# Designing a minibinder for Streptomyces chorismate mutase

The target was chorismate mutase from Streptomyces.

Target sequence: MSERPASAHRAAAGEDPARHGARLHELDGDIIRLIQRRVREDRLLQDARRAAGAARTDLAGENAVLRRYQETLGPAGAQLALLLIGLTRHRDQAPGGRQEQPSHEP

Starting binder: GPTEEEALENLRNILEFLELVKDVDGAYELAKEVYEWAKEDLEILKEAGDPRYDYLKRRITETFRRIERRHERRNR

Computed backbone of the complex, before any changes:
Amino acid sequence: MSERPASAHRAAAGEDPARHGARLHELDGDIIRLIQRRVREDRLLQDARRAAGAARTDLAGENAVLRRYQETLGPAGAQLALLLIGLTRHRDQAPGGRQEQPSHEP
Amino acid sequence: GPTEEEALENLRNILEFLELVKDVDGAYELAKEVYEWAKEDLEILKEAGDPRYDYLKRRITETFRRIERRHERRNR
Repeated sequence: MSERPASAHRAAAGEDPARHGARLHELDGDIIRLIQRRVREDRLLQDARRAAGAARTDLAGENAVLRRYQETLGPAGAQLALLLIGLTRHRDQAPGGRQEQPSHEP
Repeated sequence: GPTEEEALENLRNILEFLELVKDVDGAYELAKEVYEWAKEDLEILKEAGDPRYDYLKRRITETFRRIERRHERRNR
């Protein structure tokens, strides 16, 4: 990869990189807080489903999230949604992890 | 265990998931787990003689193989 030369770019109205950078920094803070809130709510949802006797991941619910993000943001949206789902589902990769279902049935 | 109708619904959700992520980088590990879930539900359809068994097995397998090939290309 070739190195890019440093460029002396004149600042103009609507082209101030430092101002845009500061606004992006603030937006990223908001996004991170919303993601943390989403993780917390998703865990509460999964706990409620488990208490109600749900046996597996709510794949129908996950499909709805994937579909919504893809429709709004395109293919990158589906990738983002998958990462968000993954933040909640932190999976144990240890060998011998077996899942036994609760005995109660709806 | 799941009823035939529950297994059918599970398999439809599995296929939709795989279709939604078939062109998404990094989906392989989760898709592999979801693909493995289909085994029990497919067996229920097969034992019941459900006419949708062949179609669902084929579509789920094909979609997962696409994800698998995408994963292999990215990792050499």

Every structure and every effect on binding here was computed, not measured.

## The start of the second helix

The first design changed the binder's alanine 27 to isoleucine. The alanine had only grazed the target's Leu82. Predicted binding was much weaker, so the starting binder remained the baseline. Isoleucine did rest against Leu82, but the binder's Asp41 lost its salt bridge to the target's Arg56. Perhaps the extra bulk shifted the helix.

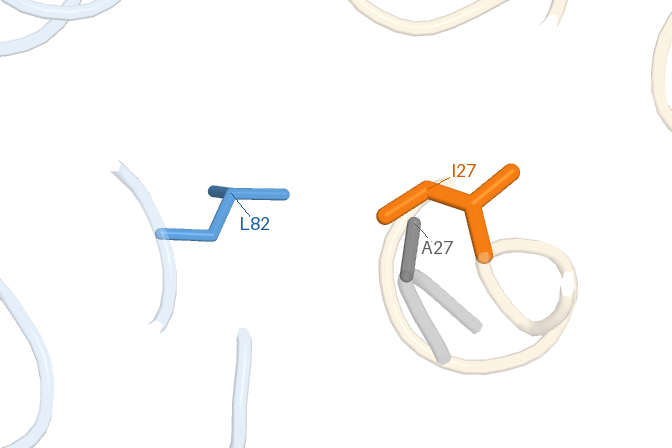
Alanine 27 to isoleucine beside Leu82, with the old side chain gray, the new one orange and the target's residues blue. Only one of the repeated predictions is pictured each time, with dashes for its possible hydrogen bonds; the text follows the consensus of the predictions, so the two can differ.

Next came aspartate 25 to asparagine, alanine 27 to leucine and aspartate 41 to glycine. On the target, Asp25 had made a backbone hydrogen bond with Gln79, Ala27 had brushed Leu82, and Asp41 had paired with Arg56. Together these were expected to hurt badly. The binder could not be placed reliably, leaving the cause open.

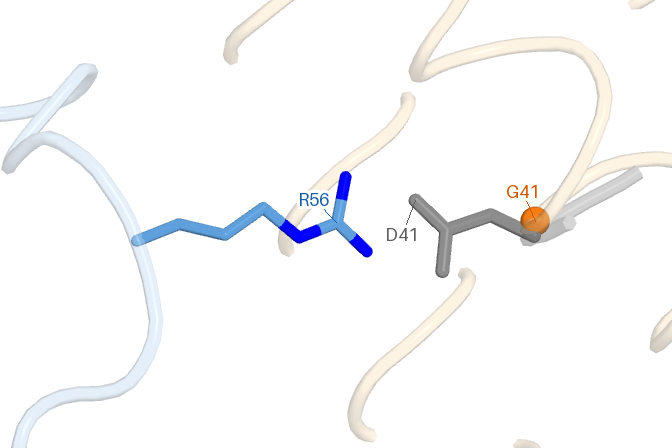
Aspartate 41 to glycine near the target's Arg56, with the variant laid onto the earlier pose.

## Along the first helix

Leucine 20 to lysine altered a residue lying against the target's Asn63, Leu66 and Arg67. This was predicted to be very harmful, and no trustworthy pose emerged. Lysine plausibly suited neither the greasy Leu66 nor the positive Arg67.

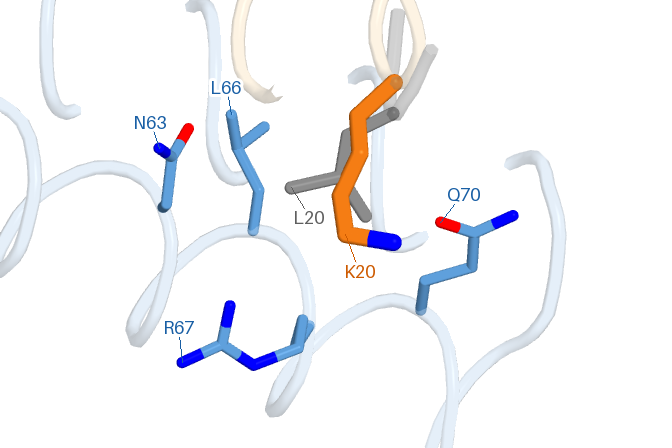
Leucine 20 to lysine, with the target's Asn63, Leu66, Arg67 and Gln70.

Another design combined asparagine 13 to lysine, glutamate 33 to aspartate and aspartate 41 to glutamine. Asn13 had touched the target's Leu59 and Ala60, with a backbone hydrogen bond to Asn63. Glu33 had no steady partner, and Asp41 had its salt bridge. Predicted binding was weaker. Lysine kept the asparagine's contacts, but the bridge vanished and the binder's Phe17 left the target's Leu82. Either loss could have mattered.

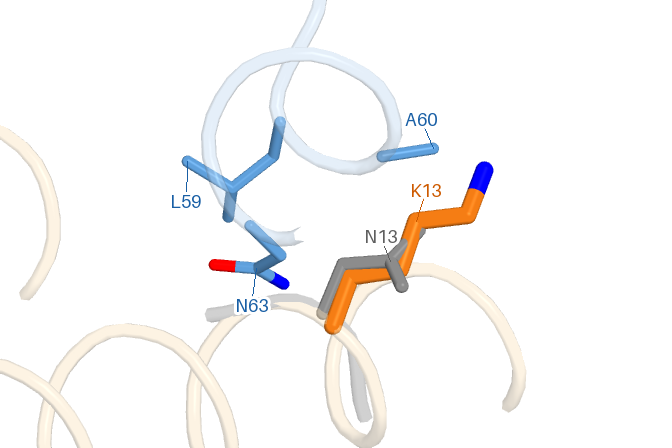
Asparagine 13 to lysine, with the target's Leu59, Ala60 and Asn63.

Then came asparagine 13 to isoleucine, phenylalanine 17 to serine and aspartate 41 to tryptophan. Asn13 and Asp41 had the partners just described, while Phe17 spanned the target's Leu59, Leu66 and Leu82 and made a backbone hydrogen bond with Asn63. Predicted binding fell sharply, with no dependable placement. Stripping a ring from three leucines was a likely cost, though it was not tested alone.

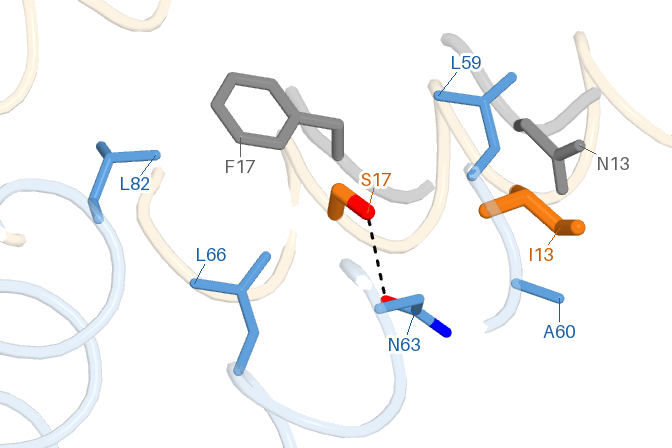
Asparagine 13 to isoleucine and phenylalanine 17 to serine, near the target's Leu59, Asn63, Leu66 and Leu82.

## The middle of the second helix

Valine 34 to arginine replaced a small side chain resting on the target's Leu59. The change was expected to help, and it entered the baseline. Arginine still lay against Leu59 and now formed a salt bridge with the target's Glu62. That pairing apparently outweighed the nearby positive charge of the target's Arg89, along with the contacts that the binder's Phe17 lost to Leu59 and Asn63.

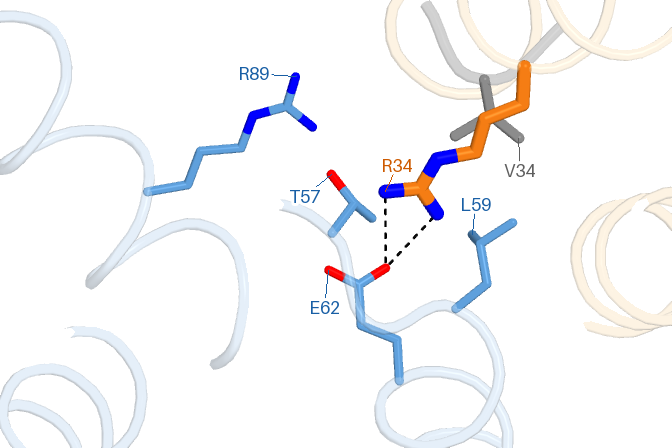
Valine 34 to arginine, with the target's Thr57, Leu59, Glu62 and Arg89.

Leucine 30, which now leaned on the target's Arg89, was changed to phenylalanine. Predicted binding was about the same, and the baseline stood. The ring met the target's Leu82 and Ile85 instead, seemingly an even trade.

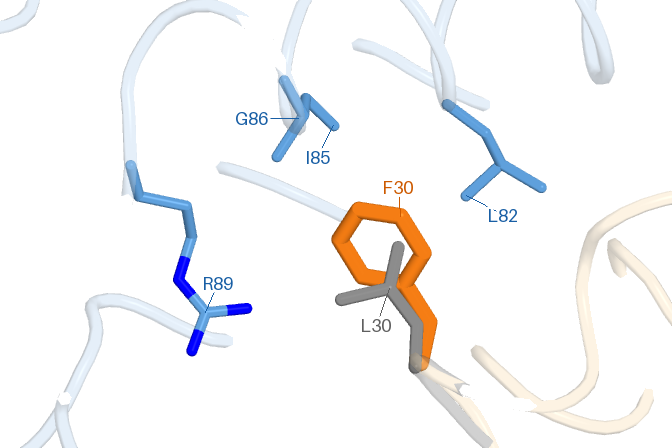
Leucine 30 to phenylalanine near the target's Leu82, Ile85 and Arg89, with the old binder laid onto the new pose.

## Where both helices meet the target

The next design made three changes: glutamate 4 to arginine, asparagine 13 to leucine and leucine 30 to phenylalanine. Glu4 had no steady contact, Asn13 sat by the target's Leu59, Ala60 and Asn63, and Leu30 met Arg89. Predicted binding was stronger, and all three were carried forward.

Arg4 found no partner, Leu13 kept the asparagine's contacts, and Phe30 covered the target's Leu82, Ile85 and Arg89. The binder's Asn10 also reached Leu59, while its Leu20 left Asn63. Better hydrophobic burial was a plausible reason, but this design could not apportion the credit.

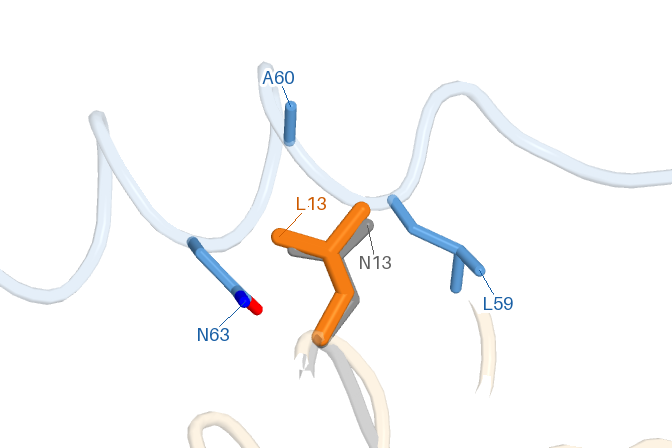
Asparagine 13 to leucine, with the target's Leu59, Ala60 and Asn63.

Phenylalanine 17 to leucine, phenylalanine 30 to alanine and glutamate 33 to asparagine followed. Phe17 had touched the target's Leu66 and Leu82, Phe30 had covered Leu82, Ile85 and Arg89, and Glu33 now had a salt bridge to Arg89. The set was predicted to be very harmful. Leu17 reached only Leu66, Ala30 just skimmed Leu82, and the bridge disappeared. Exposing the patch around Leu82 probably contributed.

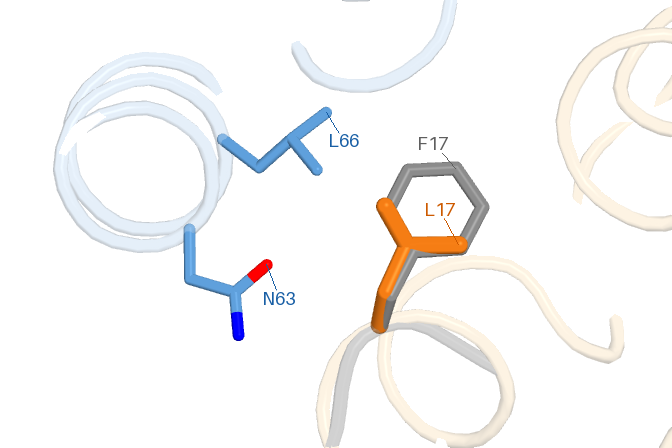
Phenylalanine 17 to leucine near the target's Asn63 and Leu66, with the old binder laid onto the new pose.

Another design took leucine 13 to serine, aspartate 25 to serine and tryptophan 37 to aspartate. On the target, Leu13 had met Leu59, Ala60 and Asn63, and Asp25 had brushed Gln79. Trp37 had lain across Arg56, Thr57 and Leu59, with a backbone hydrogen bond to Arg56. Predicted binding became far weaker. Ser25 gained a backbone hydrogen bond with Gln79, but Ser13 lost Ala60 and Asp37 held nothing steadily. Both losses likely left the region around Leu59 poorly covered.

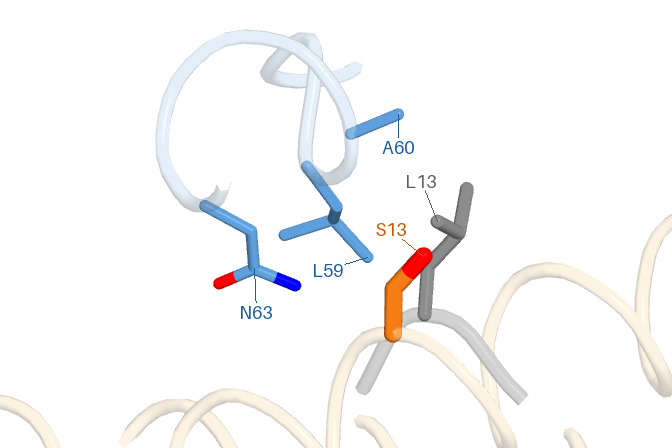
Leucine 13 to serine, with the target's Leu59, Ala60 and Asn63.

## Around the target's Leu59 and Glu62

Arginine 34 to histidine altered the residue that touched the target's Leu59, paired with Glu62 and sat near Arg89. This was predicted to be harmless but no help, so arginine stayed. Histidine gave up Leu59, hydrogen-bonded to Glu62 and avoided the like charge of Arg89. A polar link to Glu62 seemed to suffice without a salt bridge.

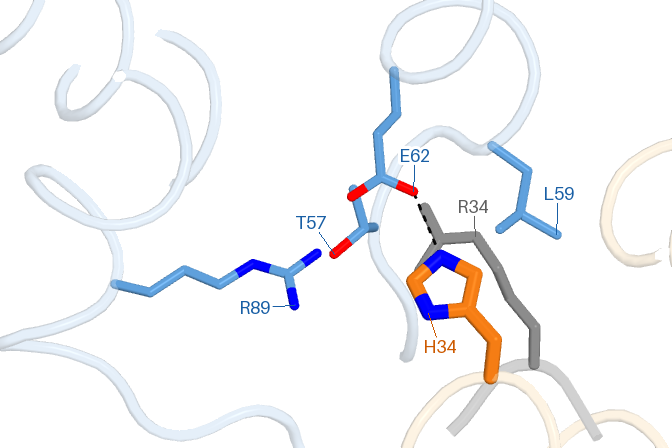
Arginine 34 to histidine, with the target's Thr57, Leu59, Glu62 and Arg89.

Leucine 13 to asparagine restored the original residue beside the target's Leu59, Ala60 and Asn63. It was expected to hurt. The position kept the same partners, though the binder's Asn10 lost Leu59, and hydrogen bonds gained elsewhere did not compensate. This isolated a contribution from Leu13, probably because a nonpolar side chain better suited Leu59 and Ala60.

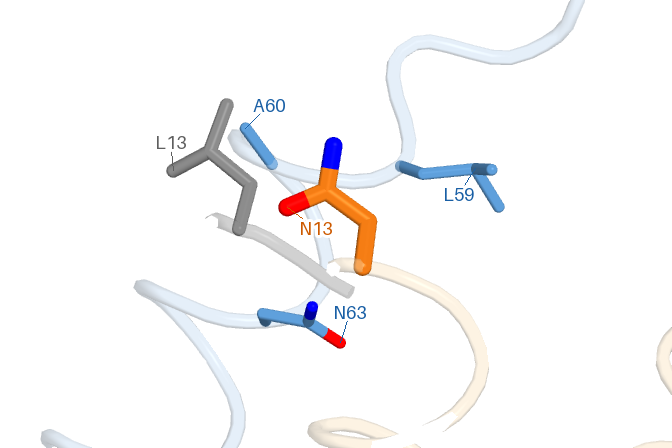
Leucine 13 to asparagine, with the target's Leu59, Ala60 and Asn63.

## Around the target's Leu82

Glycine 26 to valine, alanine 27 to leucine and phenylalanine 30 to serine came together. The first two residues had skirted the target's Leu82, while Phe30 had covered it along with Ile85 and Arg89. Predicted binding dropped steeply, and the pose was uncertain. Crowding at the end of the binder's loop, loss of the ring, or both could have been responsible.

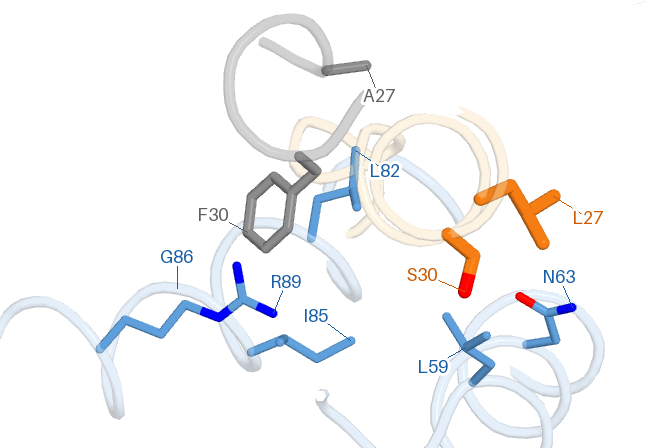
Phenylalanine 30 to serine and alanine 27 to leucine near the target's Leu82, Ile85 and Arg89, with the variant laid onto the earlier pose.

Valine 21 to leucine added one carbon to a residue nestled against the target's Leu66 and Leu82. It was expected to hurt greatly. Leucine kept both and also reached the target's Ala78, but the binder's Val24 lost Ala78, Phe30 lost Ile85 and Asp41 lost Arg56. The longer side chain may have pushed the binder out of position.

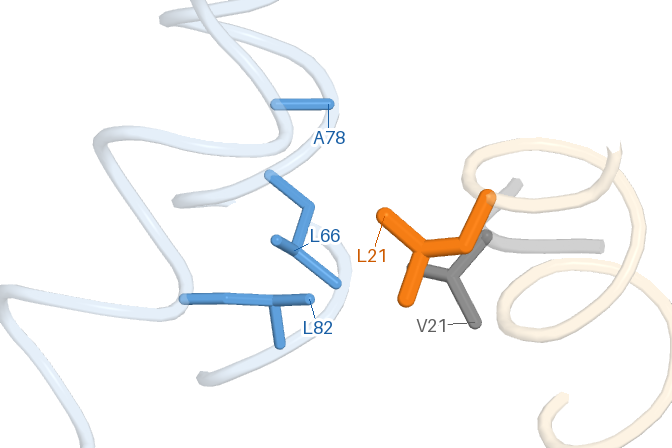
Valine 21 to leucine, with the target's Leu66, Ala78 and Leu82.

## The Arg56 and Leu59 end of the site

A further design combined asparagine 10 to aspartate, leucine 13 to aspartate and alanine 27 to threonine. Asn10 and Leu13 had both touched the target's Leu59, the leucine also met Ala60 and Asn63, and Ala27 had grazed Leu82. Predicted binding was much weaker. Asp10 traded Leu59 for a salt bridge with the target's Arg56, Asp13 kept the leucine's partners, and Thr27 pressed on Leu82 while the binder's Val21 lost it. A charge against Leu59 and bulk at position 27 were both suspects.

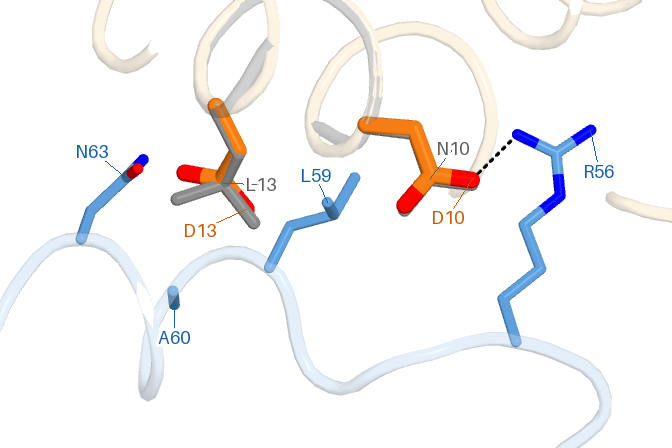
Leucine 13 to aspartate and asparagine 10 to aspartate near the target's Arg56, Leu59 and Ala60, with the old binder laid onto the new pose.

Arginine 34 to phenylalanine put a ring where arginine had met the target's Leu59 and Glu62. The change was predicted to be harmful. The ring lay against the target's Thr57 and Leu59 but offered Glu62 no polar partner, a likely reason. The binder's Asp41 also lost its salt bridge.

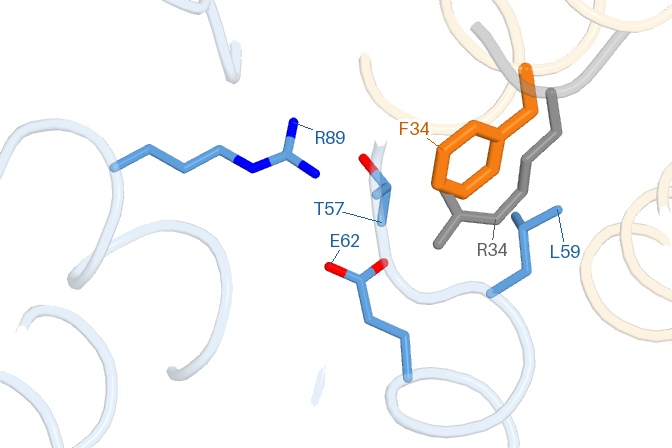
Arginine 34 to phenylalanine, with the target's Thr57, Leu59, Glu62 and Arg89.

Glutamate 33 to histidine, arginine 34 to glutamine and aspartate 41 to glutamine altered residues paired with the target's Arg89, Glu62 and Arg56, respectively. Predicted binding weakened. All three salt bridges disappeared, Gln34 kept only Leu59, and the binder's Phe30 slipped off Ile85 and Arg89. The lost charge pairs probably mattered, though their shares could not be separated.

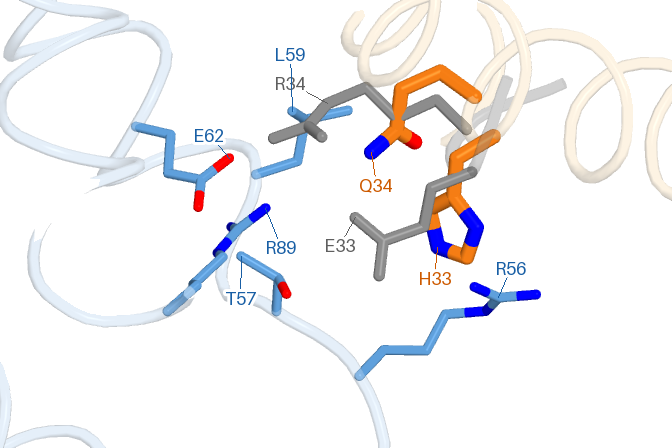
Arginine 34 to glutamine and glutamate 33 to histidine, near the target's Leu59, Glu62 and Arg89.

## The whole interface

The best design carried glutamate 4 to arginine, asparagine 13 to leucine, leucine 30 to phenylalanine and valine 34 to arginine. Its predicted binding was far stronger than the starting binder's, and its interface was modelled with confidence.

Final binder: GPTREEALENLRLILEFLELVKDVDGAYEFAKERYEWAKEDLEILKEAGDPRYDYLKRRITETFRRIERRHERRNR

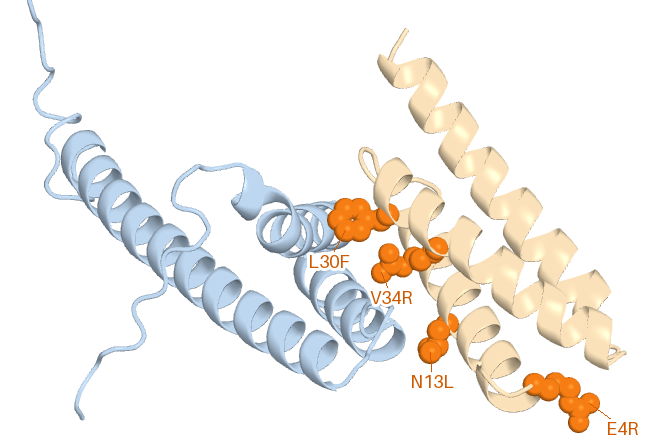
The final complex, with the target pale blue, the binder pale orange and the changed side chains as orange spheres.

The predictions favored hydrophobic cover for the target's Leu59, supplied by the binder's Leu13, Ile14 and Trp37. Over the target's Leu66, Leu82 and Ile85, they favored the binder's Phe17, a compact Val21, and leucine or phenylalanine at position 30.

Around that core, they favored arginine or histidine at binder position 34, facing the target's Glu62. The best design also set acidic residues against the target's arginines: Glu16 with Arg67, Glu33 with Arg89, and Glu40 and Asp41 with Arg56, although none was tested alone.

The predictions argued against enlarging the binder's Ala27 or Val21, putting lysine at position 20, or leaving the target's Glu62 without a partner. Designs that shrank the binder's aromatic residues at 17, 30 or 37 also scored poorly, always alongside other changes.